Client: How does a nanobody grip a helical surface that mixes charged, polar and greasy side chains? My target is a protein-tyrosine-phosphatase from Verrucomicrobiota.

Target: MQQQRDLIITLCTGNVCRSPMAEKLLQHALSAEDSPLKDMKVVSAGVAAGYGEPASTNSIRALQKVGLDLSKHKSQPLSQDLLDRAFAVFGMTQSHLDITYAYHDTIPQRMHLFREFMEGQSHEIPDPFGGPLPLYVDCLDSMVEAIPSLMSYLRSECRSTDS

Starting nanobody: QVQLVESGGGLVQPGGSLRLSCAASGFTEPPNIMGWYRQAPGKQRELVARFVPNKPTRYADSVKGRFTISGDNAKNTVYLQMNSLKPEDTAVYYCNAFVIEGGNVFNIEYYWGQGTQVTVSS

Structure prediction before any mutation:
């Protein structure tokens, strides 16, 4: 049997503010699931990111408030190699998905916003860059809100009977 | 001046078909993506379909297998063929263009048409 893809990408612009927080949150949520979900790996990337930059100080501080460690994060650009390995991509705003679609030859079928599966709520996560710590905490809270619906989506997709 | 002009909306019975058209003009460089969004009363605008020549099309899950997006570069036009229409497809449908100016991802623009009403009677 061929193995299903097990990589999930969280995606923003610079890979230092939003997508690193989303990565750690989602990886933590997956660790509490049964296989195959708990075996999935989450990475983050940016559509205009450099290599090797640390996460924003305020992103590290915000994530510490929920007991998760972002201090070892190193940024990376989104690449075709990452996309070719991905089970799914979760962007912070629509422009992240549209830039990816415009510049990459192939993309995974599962291209969504991180908050897409919430009902009656905004689906975008605005950039907190340049703002104070409370703005980063608000940003983190908007990701936390989305975790239950995102996990429900992932459970459904891993039980798909595609044939 | 950039313009996106939709046409082809109307009233149709459940199970029927409509073909939407969007004529684009006034762009200094071709849009990177063209597509269709829709907005039903009391709901947020949502993606329906995206079109870029020579790349996989993308559809909202709710319309896969029923809607087909296509383009005609000679006429600067994109189309949305909508089959097996359901009451939940009732919405204003908007043509959309996405431009990354000069290949600079920090200089992006979204352009919208005025919309065309699609009503599927129950």
């Amino acid at each position: 049997m061929q193995q299903q893809r097990d990589l999930i990408i969280t995606l923003c612009t610079g890979n230092v503010c939003r997508s690193p927080m989303a990565e750690k949150l989602l990886q933590h949520a997956l660790s509490a699931e049964d296989s195959p979900l708990k075996d999935m790996k989450v990475v983050s990337a940016g559509v205009a990111a450099g290599y090797g930059e640390p996460a924003s100080t305020n992103s590290i501080r915000a994530l510490q408030k929920v007991g998760l460690d972002l201090s070892k994060h190193k940024s990376q650009p989104l690449s075709q190699d990452l996309l070719d390995r991905a089970f799914a991509v979760f962007g912070m705003t629509q422009s992240h998905l549209d830039i990816t679609y415009a510049y990459h030859d192939t993309i995974p079928q599962r291209m969504h916003l991180f908050r897409e599966f919430m009902e009656g709520q905004s689906h975008e996560i605005p950039d907190p860059f340049g703002g104070p710590l409370p703005l980063y905490v608000d940003c983190l809270d908007s990701m936390v809100e989305a975790i239950p619906s995102l996990m429900s989506y992932l459970r459904s997709e891993c039980r798909s009977t595609d044939s | 001046q950039v313009q996106l002009v939709e046409s082809g909306g109307g009233l149709v019975q459940p199970g029927g078909s409509l073909r939407l058209s969007c004529a684009a003009s006034g762009f200094t460089e071709p849009p990177n993506i063209m597509g269709w969004y829709r907005q039903a009363p009391g709901k947020q605008r949502e993606l329906v379909a995206r079109f870029v020549p020579n790349k996989p099309t993308r559809y909202a899950d709710s319309v896969k297998g029923r809607f087909t997006i296509s383009g005609d570069n000679a006429k600067n036009t994109v189309y949305l063929q909508m089959n097996s229409l359901k009451p939940e497809d009732t919405a204003v449908y908007y043509c959309n263009a996405f431009v990354i100016e000069g290949g600079n991802v920090f200089n992006i623009e979204y352009y919208w048409g005025q919309g065309t009403q699609v009503t599927v009677s129950s």

Consultant: It must bury the greasy parts without stranding polar groups. Every structure and binding outcome here is computed, not measured. Numbering runs sequentially along each chain, and all mutations are the binder's.

Client: Does phenylalanine 106 to leucine improve binding?

Consultant: Yes, predicted binding improves. In CDR3, the ring touches the target's Thr13 and Ala48; leucine keeps only Ala48. A smaller hydrophobe may fit more comfortably, though the contacts don't explain the gain. This becomes the parent sequence.

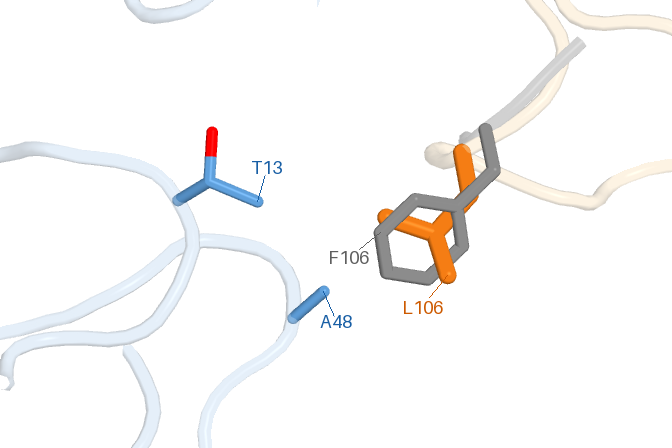
Phenylalanine 106 to leucine by target Thr13 and Ala48, with the old side chain gray, the new orange and the target blue. Only one of the repeated predictions is pictured each time, with dashes for its possible hydrogen bonds; the description keeps to bonds found in a majority of the models.

Client: What does isoleucine 100 to leucine do to the complex?

Consultant: It weakens it sharply in the prediction, leaving no reliable pose. CDR3's Ile100 lies against the target's Ile99 and Tyr103. Leucine is equally greasy but branches differently, so shape probably matters.

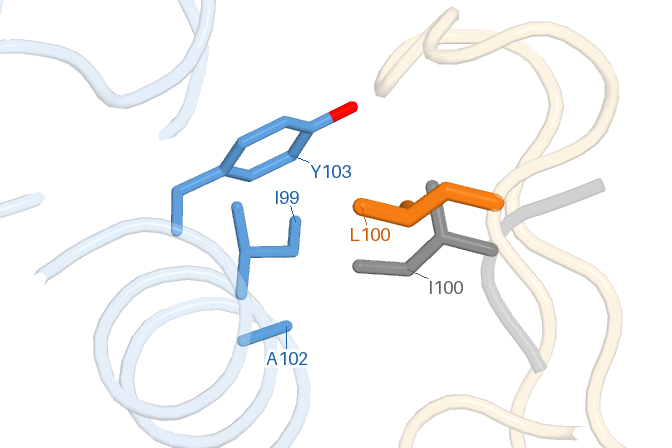
Isoleucine 100 to leucine near target Ile99, Ala102 and Tyr103.

Client: Tell me plainly whether arginine 58 to phenylalanine with isoleucine 108 to tyrosine helps or harms.

Consultant: It helps predicted binding. In CDR2, Phe58 gives up arginine's hydrogen bond to the target's Gln109 backbone but still contacts Tyr101. In CDR3, Tyr108 keeps the contact with target Ile99 and adds packing and a hydrogen bond to Ser95. Either could be responsible; both join the parent sequence.

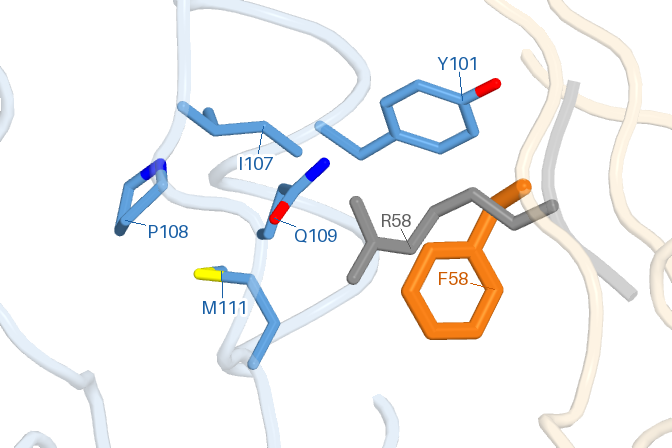
Arginine 58 to phenylalanine near target Tyr101, Gln109 and Met111.

Client: Is the candidate with lysine 55 to arginine, glycine 103 to valine, valine 105 to alanine and leucine 106 to alanine a stronger binder?

Consultant: No, it's predicted to be much weaker, with no dependable placement. CDR2's Lys55 normally hydrogen-bonds to the backbone of target Tyr101, Ala102 and His104. Valine might distort CDR3 where Gly103's backbone bonds to target Tyr103, while the alanines remove hydrophobic surface.

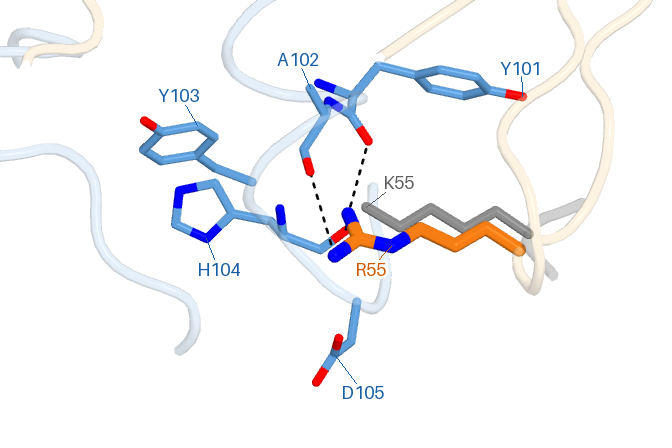
Lysine 55 to arginine near target Tyr101, Ala102 and His104.

Client: I'm tempted to drop isoleucine 33 to tyrosine, arginine 50 to glycine, tyrosine 108 to aspartate and tyrosine 110 to phenylalanine. Would I miss a better binder?

Consultant: No, drop that candidate; predicted binding collapses, with no convincing pose. The target's Asp98 has a salt bridge from Arg50 and a hydrogen bond from Tyr110. Removing both partners while adding a nearby acid is plausibly costly.

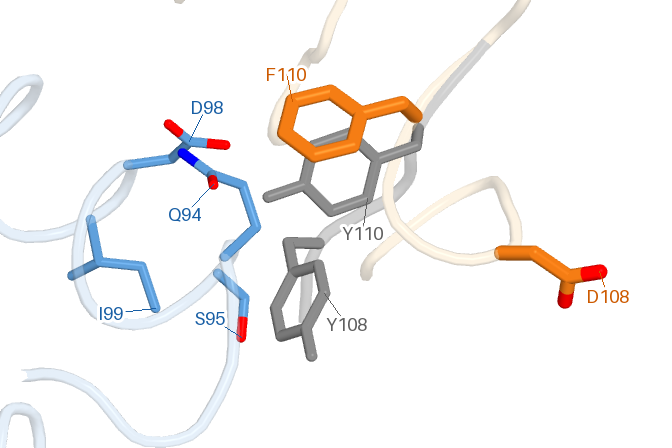
Tyrosine 110 to phenylalanine and tyrosine 108 to aspartate, overlaid on the parent's pose near target Ser95 and Asp98.

Client: Does combining isoleucine 33 to methionine, threonine 57 to leucine, phenylalanine 98 to tyrosine and valine 105 to isoleucine improve binding?

Consultant: No, modelled binding is far worse and the pose uncertain. The binder's Phe98 rests on target Asp98 and Ile99, and its Val105 on Ile99 and Tyr103. Larger replacements may crowd that surface, but no single culprit emerges.

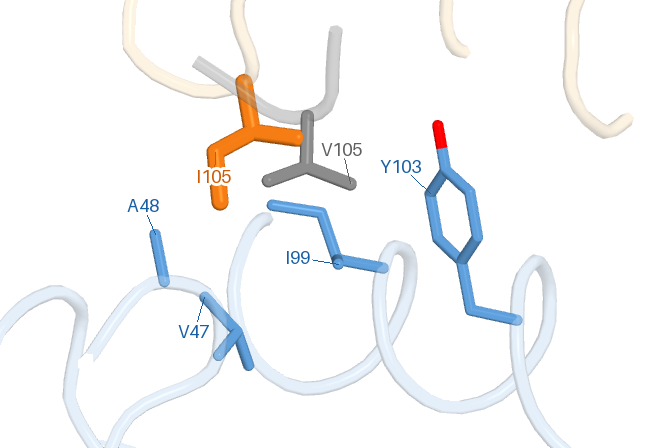
Valine 105 to isoleucine near target Ile99 and Tyr103.

Client: What does phenylalanine 51 to tyrosine with tyrosine 110 to phenylalanine do?

Consultant: It greatly weakens the predicted complex, which has no settled arrangement. Phe51 only grazes target Tyr101, whereas Tyr110 hydrogen-bonds to target Asp98 and the Ser95 backbone. I suspect the lost hydroxyl, though position 51 could disturb CDR2.

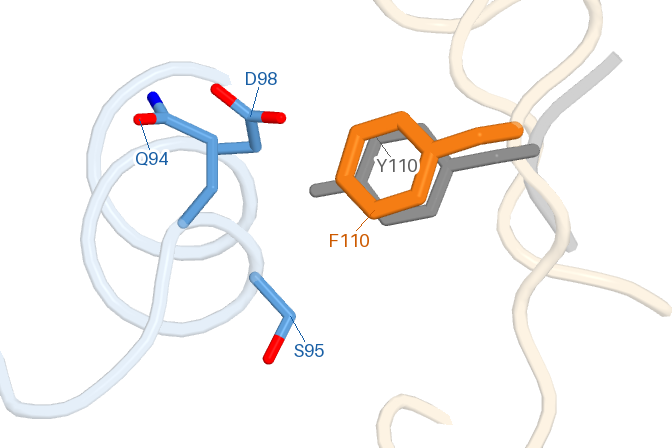
Tyrosine 110 to phenylalanine near target Ser95 and Asp98.

Client: Do isoleucine 33 to alanine, arginine 50 to histidine, isoleucine 100 to leucine and tyrosine 110 to valine together help or harm?

Consultant: They harm predicted binding severely, and no trustworthy pose emerges. Leu100 is damaging even alone, and histidine and valine are poor substitutes for the long polar partners of target Asp98.

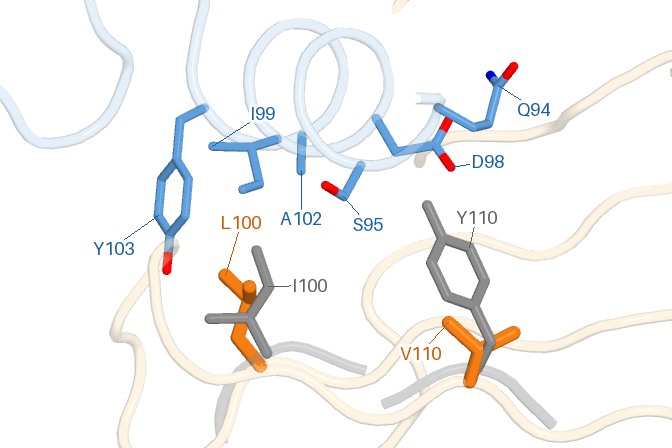
Tyrosine 110 to valine and isoleucine 100 to leucine, overlaid on the parent's pose near target Asp98 and Tyr103.

Client: Is the candidate with isoleucine 33 to alanine, valine 52 to isoleucine, threonine 57 to serine and valine 105 to proline stronger?

Consultant: Yes, it's predicted to be stronger. Ala33, in CDR1, largely withdraws from target Asp98, Tyr101 and Ala102, and Ser57 makes no steady contact. Ile52 stays on target Tyr101, while Pro105 keeps Tyr103 but leaves Ile99.

The binder's Lys55 gains packing on target Asp105 and Ile107 but loses its Ala102 bond. Its Gln44 loses a bond to target Gln121, and its Arg50 leaves Tyr101. Proline may stiffen CDR3, but the credit can't be separated. All four enter the parent sequence.

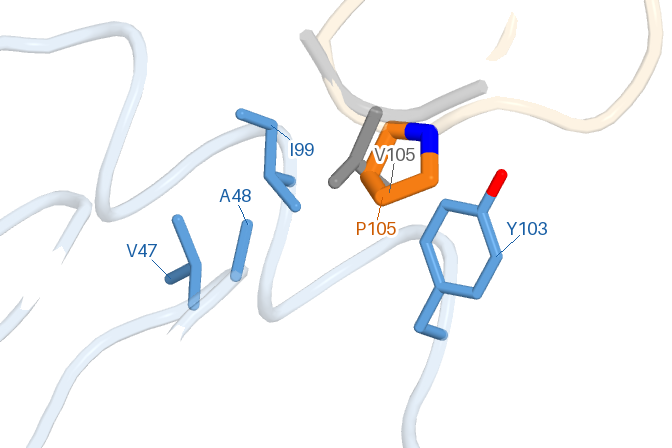
Valine 105 to proline near target Ile99 and Tyr103.

Client: If I drop isoleucine 100 to tryptophan, do I miss a better binder?

Consultant: No, predicted binding declines steeply, without a credible pose. With leucine also failing, the spot beside target Tyr103 seems to prefer isoleucine's compact, branched shape.

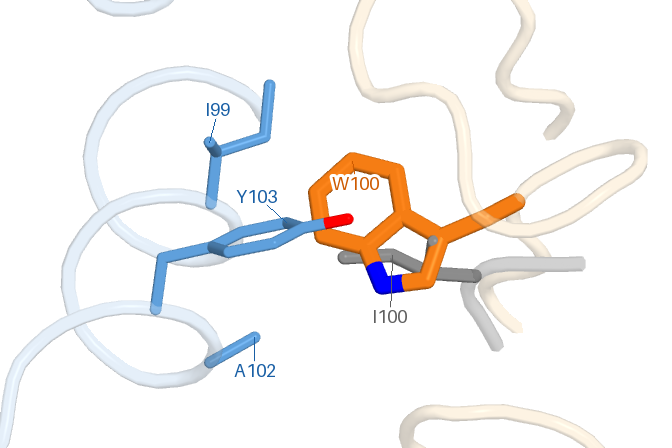
Isoleucine 100 to tryptophan near target Ile99, Ala102 and Tyr103.

Client: Does phenylalanine 58 to isoleucine with phenylalanine 98 to leucine improve binding?

Consultant: No, computed binding is much worse. Position 58 keeps target Tyr101 but loses Met111, which the parent's ring now reaches; position 98 keeps Asp98 but loses Ile99. The binder's Asn32 and Lys55 also lose packing. The smaller side chains apparently cannot span what the rings cover.

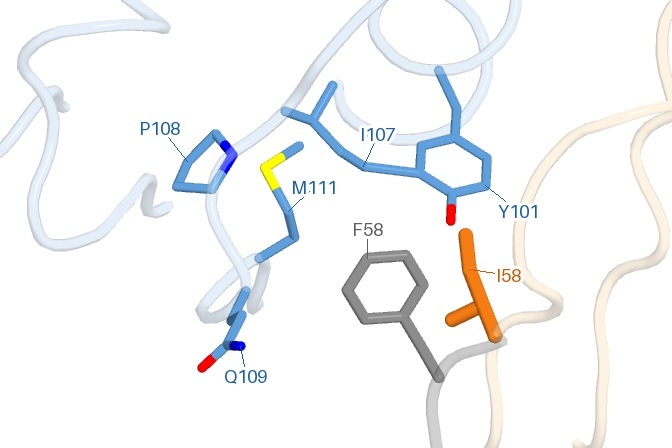
Phenylalanine 58 to isoleucine near target Tyr101 and Met111.

Client: What do proline 105 to glycine, leucine 106 to methionine, tyrosine 108 to arginine and tyrosine 110 to histidine do together?

Consultant: They weaken the modelled complex greatly. The binder shifts, with Arg108 and His110 meeting target Lys74 where the tyrosines would hold Ser95. New hydrogen bonds in a different pose don't appear to compensate.

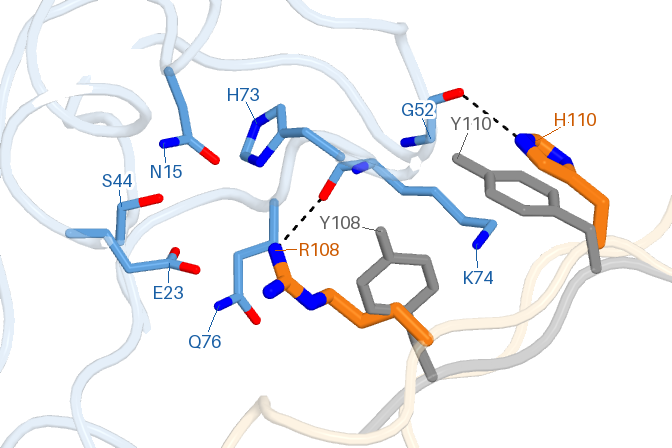
Tyrosine 108 to arginine and tyrosine 110 to histidine near target Gly52, Lys74 and Gln76, with the parent overlaid on the new pose.

Client: Plainly, does combining arginine 50 to lysine, lysine 55 to tyrosine, isoleucine 100 to histidine and proline 105 to tyrosine help or harm?

Consultant: It harms predicted binding badly. The binder relocates: Lys50 pairs with target Glu145 instead of Asp98, and the other three leave the Tyr101 and Tyr103 region. The original fit is probably disrupted in several places.

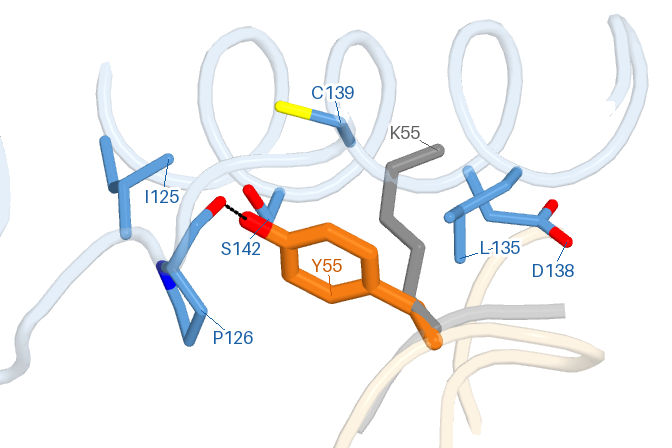
Lysine 55 to tyrosine near target Pro126, Asp138 and Cys139, with the parent overlaid on the new pose.

Client: Is the candidate with phenylalanine 58 to leucine, glycine 103 to arginine, proline 105 to glycine and leucine 106 to glutamine stronger?

Consultant: No, it's predicted to be far weaker, with no clear docking position. It removes the ring on target Tyr101, alters both Gly103 and Pro105 beside target Tyr103, and puts a polar group where leucine meets Ala48. Any could contribute.

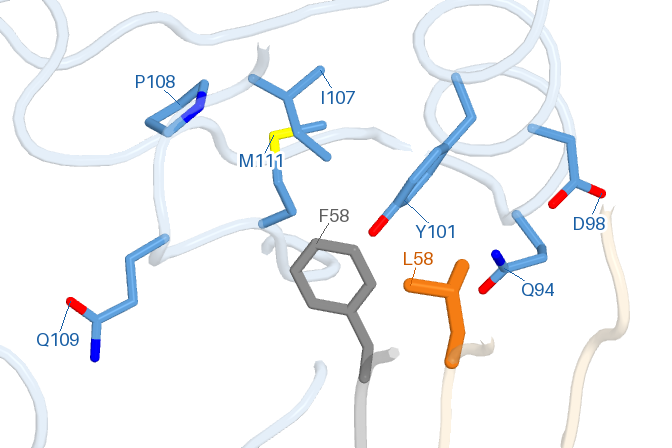
Phenylalanine 58 to leucine near target Tyr101 and Met111.

Client: I'm tempted to drop phenylalanine 58 to glutamine. Would I miss an improvement?

Consultant: No, predicted binding declines. Glutamine hydrogen-bonds to target Gln94 and Tyr101 but surrenders the ring's packing on Tyr101 and Met111. Although the binder's Lys55 gains contact with Tyr101, aromatic coverage seems worth more than these polar bonds.

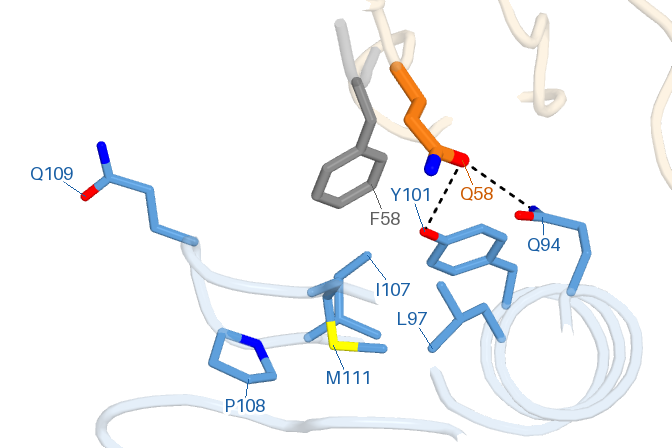
Phenylalanine 58 to glutamine near target Gln94, Tyr101 and Met111.

Client: Does arginine 50 to lysine with lysine 55 to proline improve binding?

Consultant: No, modelled binding is far worse. Lys50 preserves the salt bridge to target Asp98 and touches Tyr101. Pro55 loses the backbone hydrogen bonds to target Tyr101 and His104 and the packing on Asp105 and Ile107, making it the likelier cause.

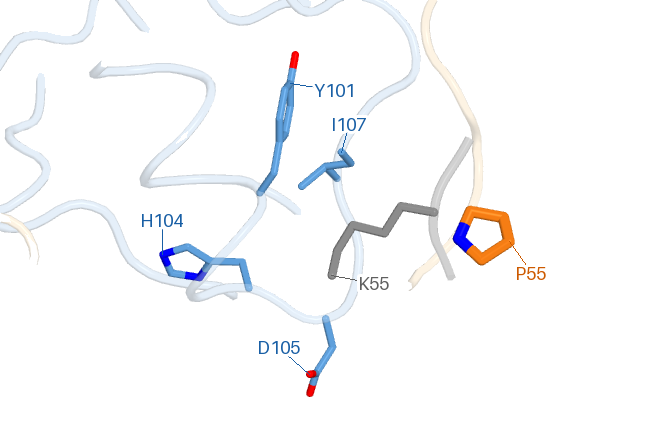
Lysine 55 to proline near target Tyr101, His104, Asp105 and Ile107.

Client: What do arginine 50 to glycine, isoleucine 52 to valine, phenylalanine 58 to glycine and phenylalanine 98 to tyrosine do together?

Consultant: They weaken predicted binding drastically, leaving the pose unresolved. Target Asp98 loses its charged partner and Tyr101 much of its cover, which probably suffices whatever the new hydroxyl does.

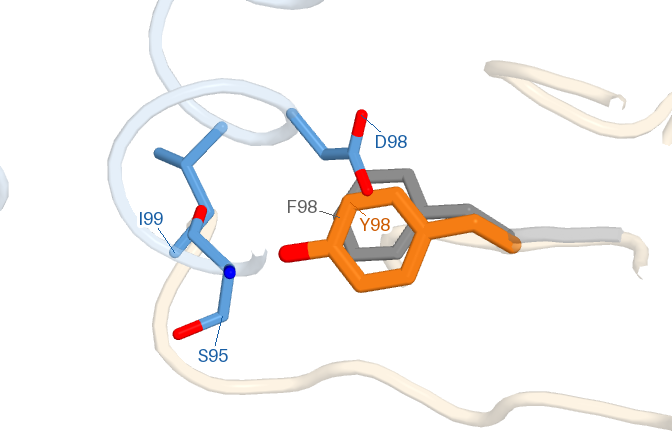
Phenylalanine 98 to tyrosine, overlaid on the parent's pose near target Ser95, Asp98 and Ile99.

Client: Which design comes out best overall?

Consultant: The parent sequence carrying Ala33, Ile52, Ser57, Phe58, Pro105, Leu106 and Tyr108. Its predicted binding is far better than the starting design's, and its modelled interface is confident.

Best design: QVQLVESGGGLVQPGGSLRLSCAASGFTEPPNAMGWYRQAPGKQRELVARFIPNKPSFYADSVKGRFTISGDNAKNTVYLQMNSLKPEDTAVYYCNAFVIEGGNPLNYEYYWGQGTQVTVSS

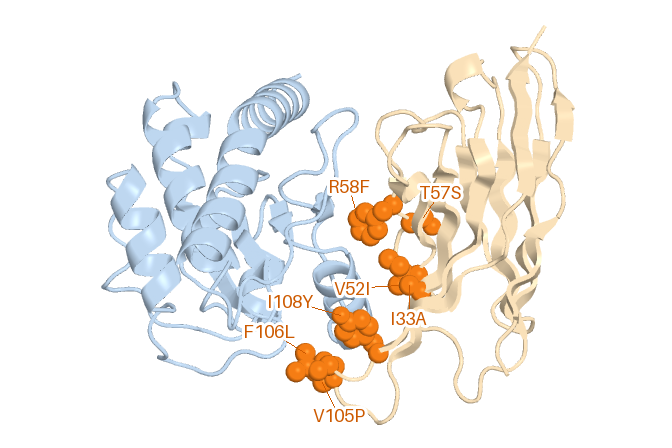
The whole complex, with the target pale blue, the binder pale orange and the mutated side chains as orange spheres.

Client: What does this target want from a binder?

Consultant: The predictions favor polar anchors set among closely fitted hydrophobes. Target Asp98 takes a positive charge from Arg50 and a hydroxyl from Tyr110, which joins Tyr108 at target Ser95. Lys55 supplies hydrogen bonds to the backbone of target Tyr101 and His104.

Around these, Ile52 and aromatic Phe58 cover target Tyr101, and Phe98 covers Ile99. Ile100, Pro105 and the Gly103 backbone hold target Tyr103, while Leu106 suits Ala48.

The predictions disfavor reshaping Ile100 and trading Phe58's ring for polar contacts. Less certainly, since those mutations come in groups, they also warn against replacing Phe98 or Lys55, or stripping target Asp98 of its partners.